# Editing a nanobody against TonB

The starting design is a 118-residue nanobody that sits mainly on loops of TonB, a protein from Pseudomonadota.

Target sequence: MASAQTQAATAPLIPARPVAGLASNAQPEYPELARRRREEGRVMVRVAVSADGLPGDVTVADSSGHPSLDQAAITAVRRWRFSPATQGGRPLPSIAEVPIRFHLE

Starting nanobody: EVQLVESGGGLVQPGGSLTLSCAASGFTFGVRDSAWYRQAPGKKRELVAGITSYGRAFYMDSVKGRFTISRDNAKNSVYLQMNSLRAEDTAVYYCAANDPDDPFFQYWGQGTLVTVSS

Predicted complex (target, then binder):
Amino acid sequence: MASAQTQAATAPLIPARPVAGLASNAQPEYPELARRRREEGRVMVRVAVSADGLPGDVTVADSSGHPSLDQAAITAVRRWRFSPATQGGRPLPSIAEVPIRFHLE
Amino acid sequence: EVQLVESGGGLVQPGGSLTLSCAASGFTFGVRDSAWYRQAPGKKRELVAGITSYGRAFYMDSVKGRFTISRDNAKNSVYLQMNSLRAEDTAVYYCAANDPDDPFFQYWGQGTLVTVSS
Repeated sequence: MASAQTQAATAPLIPARPVAGLASNAQPEYPELARRRREEGRVMVRVAVSADGLPGDVTVADSSGHPSLDQAAITAVRRWRFSPATQGGRPLPSIAEVPIRFHLE
Repeated sequence: EVQLVESGGGLVQPGGSLTLSCAASGFTFGVRDSAWYRQAPGKKRELVAGITSYGRAFYMDSVKGRFTISRDNAKNSVYLQMNSLRAEDTAVYYCAANDPDDPFFQYWGQGTLVTVSS
């Protein structure tokens, strides 16, 4: 009866991803103070993504080293929409990590 | 050198169909998100449809049910099947792709013109 294993137990998890291209998924605004101070870096943002693809809790997983850049990334990602994680075609809540890069020029 | 090259545009009557193709060189589509955008004269470029790196398609409301995006990894190409075309679909259509795990599109084609007119 090895062939009677449920498909859900063996189906691969397809992870949640941001839906690139949506107007809601715009790049963060570069903070004015950070621009004046010439601060740059990458923020890794951790996002709880619902089965409907909506962001819940948004936190910093890996800081840029600059609080204003970190906050700008969080503020932007809270407006984003995601393709939810799925397994066996069924959407489920999950965690996504998204890199946001800030550079001048 | 990454290049995206669109083809398949042309003149078609309302209600007609066209298939747009986007061929890539210098990278593979299969690990990236891709999308079609369009820009009508005097308007901002707008998203039409997208497909994620693992094949999930999504569509803007204005084209849902009429357009289908697909990807063929063996041909390293992305397609847009456009059915039931209307005058308001007249635009230059652009193919776009990102780098893996980049939430923003970095690569763009030069566009292919679709004209829907009697």

Numbering is sequential along each chain, with no antibody scheme, and residues are the binder's unless marked as the target's.

D33 in CDR1 and D101 in CDR3 form salt bridges with target R17. In CDR2, Y54 lies against target I14, P15 and R17, R56 meets target S83 and P84, and F58 covers target V19. Framework residues Y37, L47 and M60 gather around target G21 and L22. In CDR3, P103 touches target W80 and V98, F104 touches target A26, Q27 and W80, and F105 rests on target A20 and G21.

Structures and outcomes are computed rather than measured, so every verdict on binding is a prediction. Each round edits the best design so far, called the template.

## Round 1: S53→Y

Does S53→Y, in CDR2, make a better, worse or equivalent binder?

Result: A worse binder, as modeled. Serine only grazes target R17, while tyrosine packs against it. However, Y54 loses target P15 and R17 while gaining a hydrogen bond to target S83, and D101 loses its salt bridge. The large ring probably crowds its neighbors. S53 stays.

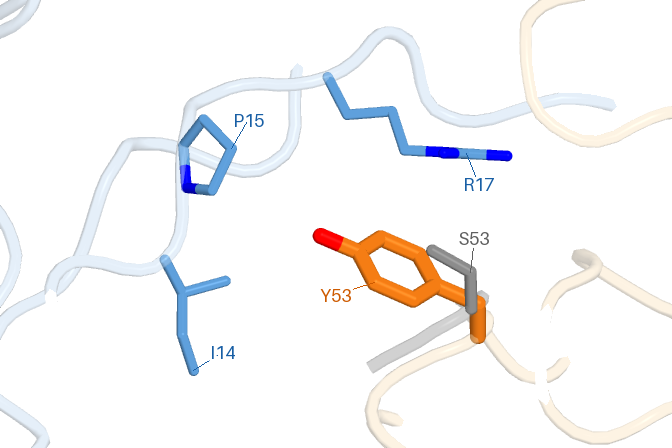
S53→Y beside target I14, P15 and R17, with the old side chain gray, the new one orange and target residues blue. Dashes in these pictures mark polar contacts in a single prediction; only those that persist from model to model count as bonds in the text.

## Round 2: F58→N

What's the verdict on F58→N, in CDR2?

Result: Unfavorable, with much weaker predicted binding. Both side chains touch target V19, but a small polar amide probably covers this hydrophobic residue less well than a ring does. F58 stays.

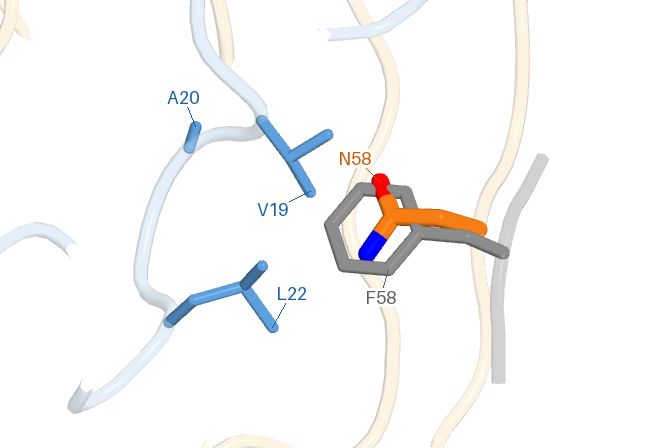
F58→N beside target V19, A20 and L22.

## Round 3: F105→T

Is F105→T, in CDR3, an upgrade or a downgrade?

Result: A large predicted downgrade. Phenylalanine lies on target A20 and G21, whose small size may let a flat ring approach the backbone. The threonine variant cannot be placed reliably, so its contacts are unknown. F105 stays.

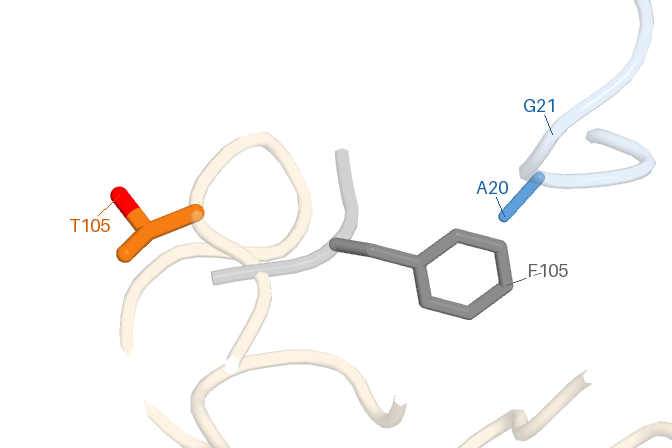
F105→T laid onto the template's pose, with target A20 and G21.

## Round 4: S53→T

Would the S53→T variant bind more tightly or more loosely than the template?

Result: More tightly, by prediction. Threonine turns serine's glancing touch on target R17 into packing. T52 also reaches that arginine and P103 gains target P18, although D101 loses its salt bridge. The added methyl probably supplies contact without tyrosine's bulk. T53 joins the template.

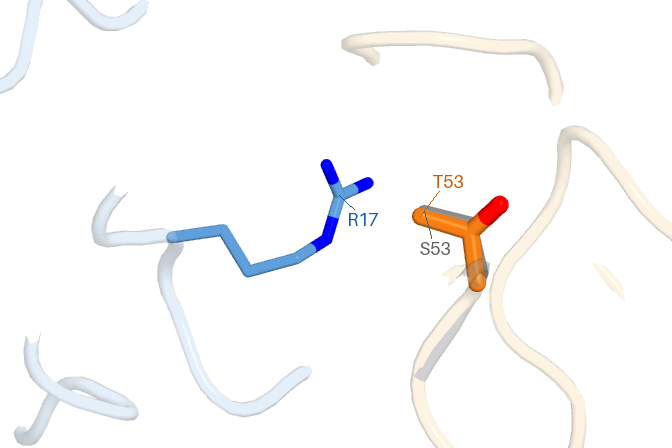
S53→T beside target R17.

## Round 5: F58→Y

Does F58→Y give better affinity than the template has?

Result: Yes, better predicted affinity. The ring stays on target V19 and adds a hydrogen bond to the backbone of target A20, while T52 loses target R17. Tyrosine's hydroxyl likely helps by adding a polar anchor without giving up the aromatic surface. Y58 joins T53 in the template.

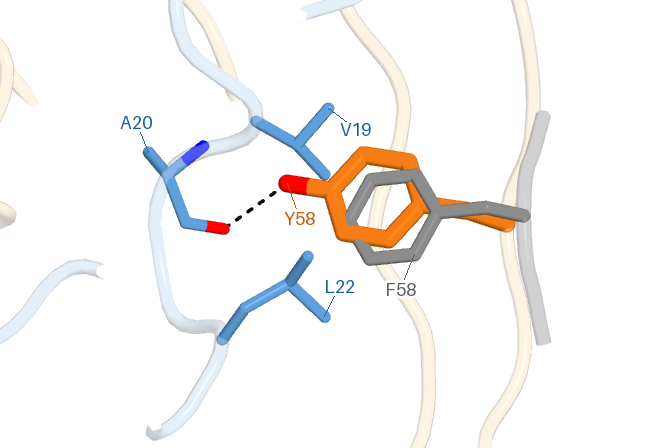
F58→Y beside target V19, A20 and L22.

## Round 6: P103→V

If P103→V, in CDR3, were the only difference from the template, would binding remain the same?

Result: No, it is predicted to decrease. Valine keeps proline's contacts with target W80 and V98 but loses target P18, while D33 gains packing on target R17. Proline's ring restricts the backbone and may hold the loop in a shape that fits here. P103 stays.

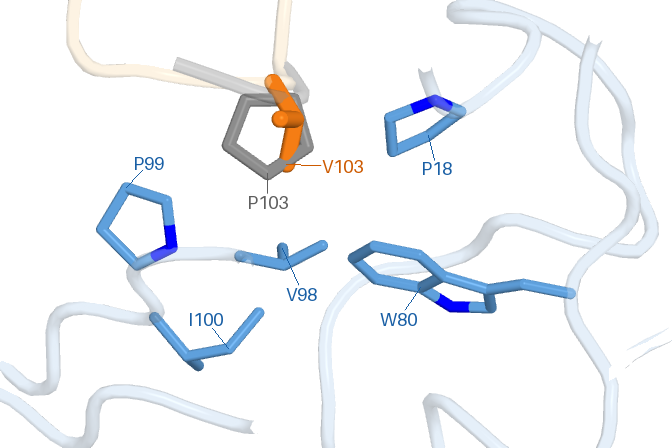
P103→V among target P18, W80, V98, P99 and I100.

## Round 7: N98→E

Is the binder better, worse or equivalent with N98→E in CDR3?

Result: Much worse, by prediction. Asparagine only brushes target R17. An acid near an arginine might seem attractive, but the variant has no dependable pose, so contacts cannot explain the loss. N98 stays.

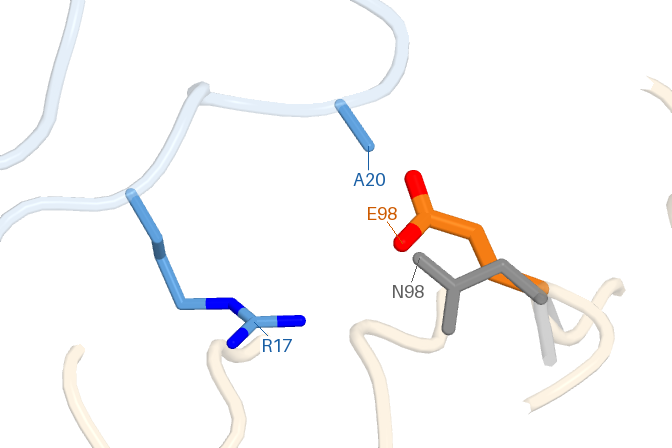
N98→E laid onto the template's pose, with target R17 and A20.

## Round 8: F104→L

What's the verdict on F104→L, in CDR3?

Result: Unfavorable, with far weaker computed binding. Phenylalanine nestles against target A26, Q27 and W80, whereas the leucine variant's placement is uncertain. Leucine is also hydrophobic, which suggests that the ring's size or flatness matters. F104 stays.

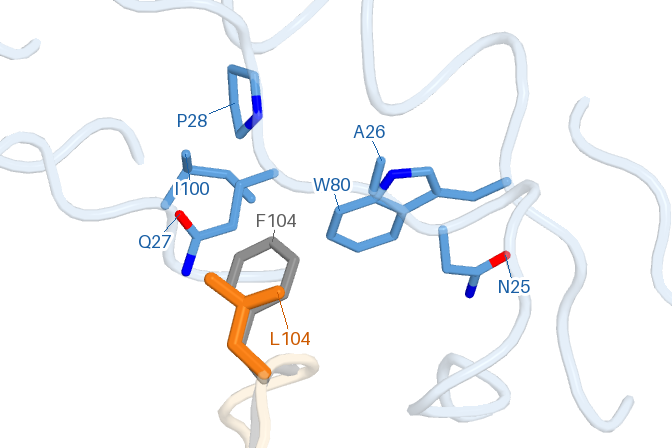
F104→L laid onto the template's pose, near target A26, Q27, P28 and W80.

## Round 9: D33→T

For binding to TonB, is D33→T, in CDR1, an upgrade or a downgrade?

Result: A predicted downgrade. The salt bridge with target R17 gives way to a faint touch on target A20, and T53 also loses the arginine. Neutral threonine cannot replace a charge pair that may hold that side chain in position. D33 stays.

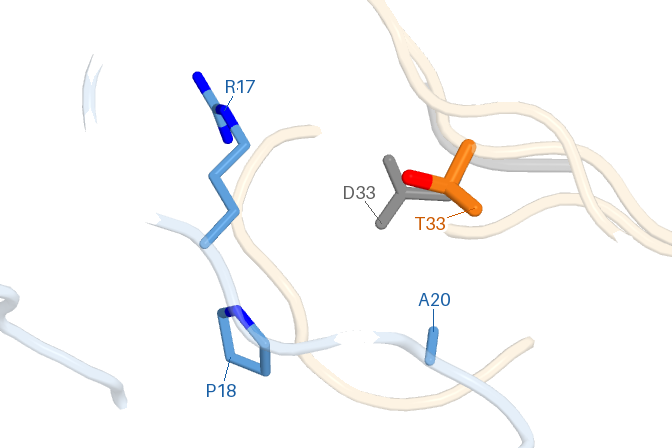
D33→T beside target R17, P18 and A20.

## Round 10: Q106→M

With Q106→M in CDR3, would the nanobody bind more tightly or more loosely?

Result: Far more loosely, as modeled. Glutamine has no consistent target contact, and the methionine variant cannot be positioned with confidence. Contacts do not explain this result, though an effect on loop shape is possible. Q106 stays.

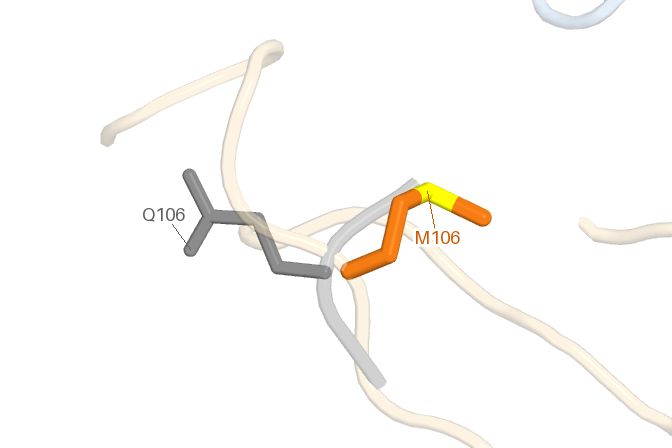
Q106→M laid onto the template's pose, with no target residue close enough to draw.

## Round 11: N98→D

Does N98→D improve on the template's affinity?

Result: No, predicted affinity is much poorer. Aspartate forms a salt bridge with target R17, which asparagine only skims, but the binder adopts a different pose. Since both acids fare badly here, added negative charge may disturb the original arrangement. N98 stays.

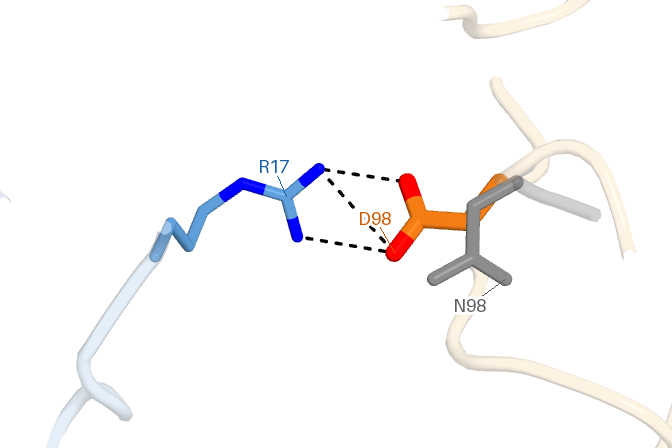
N98→D beside target R17, with the old binder laid onto the new pose.

## Round 12: Y58→V

With Y58→V as the only change, would binding remain the same?

Result: No, it is expected to fall sharply. Valine still touches target V19, but the hydrogen bond to target A20 disappears and P103 loses target P18. Together with the asparagine result, this suggests that the position needs an aromatic ring. Y58 stays.

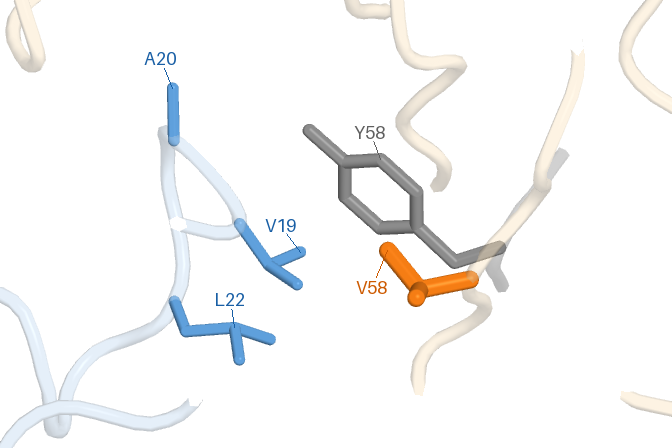
Y58→V beside target V19, A20 and L22.

## Round 13: T53→L

Does T53→L make a better, worse or equivalent binder?

Result: About equivalent, by prediction. Leucine lies against target R17 as threonine does, and D33 gains packing there too. The site seems to suit side chains larger than serine but less bulky than tyrosine. With no clear gain, T53 stays.

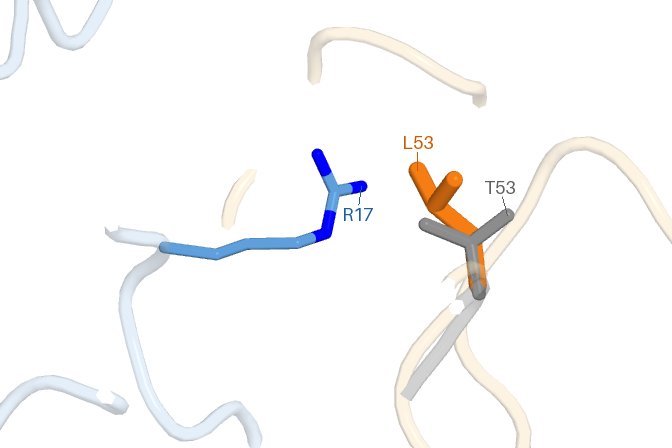
T53→L beside target R17.

## Round 14: Y54→F

What's the verdict on Y54→F, in CDR2?

Result: Neutral, with predicted binding about unchanged. Either ring covers target I14, P15 and R17, so the hydroxyl appears to add little on this largely nonpolar patch. Y54 stays.

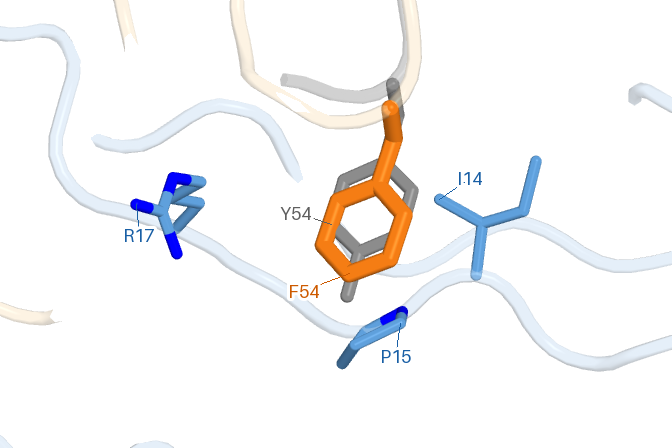
Y54→F beside target I14, P15 and R17.

## Round 15: P103→G

Is P103→G an upgrade or a downgrade?

Result: A large computed downgrade. Proline's packing against target P18, W80 and V98 dwindles to light touches on target P18 and A20. New salt bridges, from D101 to target R17 and from D102 to target R101, do not compensate. Glycine probably sacrifices both loop stiffness and the nonpolar surface that valine partly preserves. P103 stays.

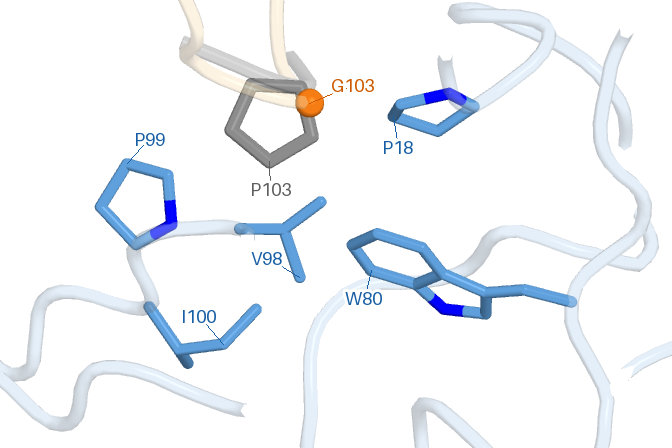
P103→G among target P18, W80, V98, P99 and I100.

## Round 16: F104→G

Does F104→G give better affinity than the template has?

Result: No, far poorer predicted affinity. Glycine removes the side chain that meets target A26, Q27 and W80, and no trustworthy pose emerges. Lost packing and a looser loop may both contribute. F104 stays.

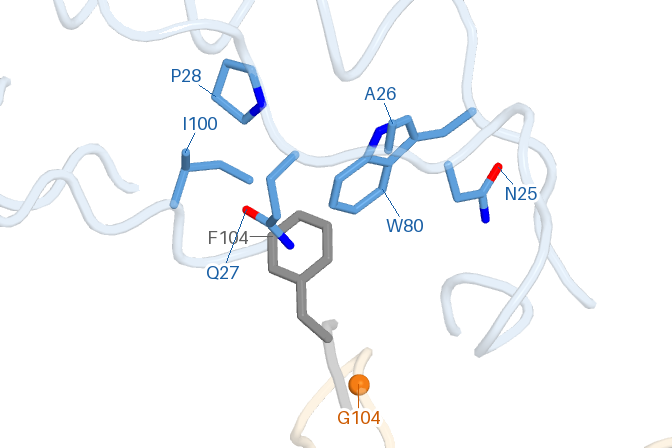
F104→G near target A26, Q27, P28 and W80.

## Round 17: D33→E

If D33→E were the only difference, would binding stay the same?

Result: No, it is predicted to drop steeply. Glutamate keeps the charge but loses the salt bridge with target R17, instead touching target V19 and A20 and hydrogen bonding to the latter's backbone. Y58 loses its own bond to that backbone, and P103 loses target P18. The extra methylene seems to carry the acid to the wrong partner. D33 stays.

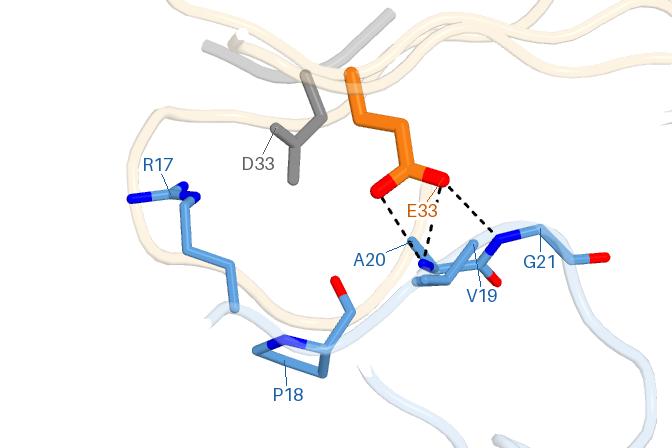
D33→E beside target R17, P18, V19, A20 and G21.

## Round 18: F104→N

Is the binder better, worse or equivalent with F104→N?

Result: Much worse, as modeled. A small polar amide replaces the ring that contacts target A26, Q27 and W80, and the variant has no reliable placement. As with leucine and glycine, the missing aromatic surface is the likely cause. F104 stays.

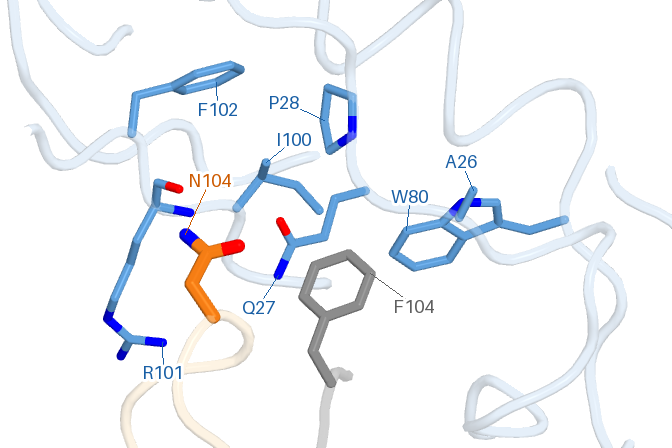
F104→N laid onto the template's pose, near target A26, Q27, P28 and W80.

## The final design

The best design carries S53→T + F58→Y and is predicted to bind far better than the start, with a confidently modeled interface.

Final sequence: EVQLVESGGGLVQPGGSLTLSCAASGFTFGVRDSAWYRQAPGKKRELVAGITTYGRAYYMDSVKGRFTISRDNAKNSVYLQMNSLRAEDTAVYYCAANDPDDPFFQYWGQGTLVTVSS

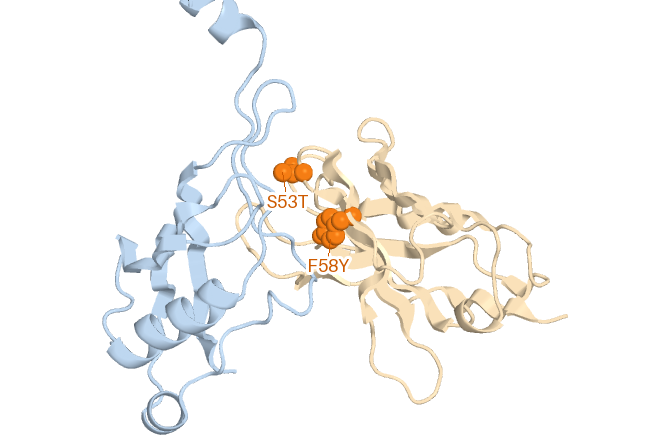
The whole final complex, with the target pale blue, the binder pale orange and the side chains from S53→T + F58→Y as orange spheres.

## What this target wants from a binder

Around target R17, the predictions favor a short acid, aspartate, at binder position 33 and a medium-sized side chain, threonine or leucine, at 53. At 54, tyrosine and phenylalanine serve about equally. At 58 they favor tyrosine, which covers target V19 and hydrogen bonds to the backbone of target A20. In CDR3 they favor P103 and F104 against target W80, and F105 over target A20 and G21.

They disfavor trading the rings at 58, 104 or 105 for smaller side chains, replacing P103 with valine or glycine, putting tyrosine at 53, and lengthening or neutralizing D33. N98 and Q106 are best kept despite their scant contact with the target, since acids at 98 and methionine at 106 are predicted to weaken binding greatly. In these models, an extra salt bridge does not make up for lost packing or a changed pose.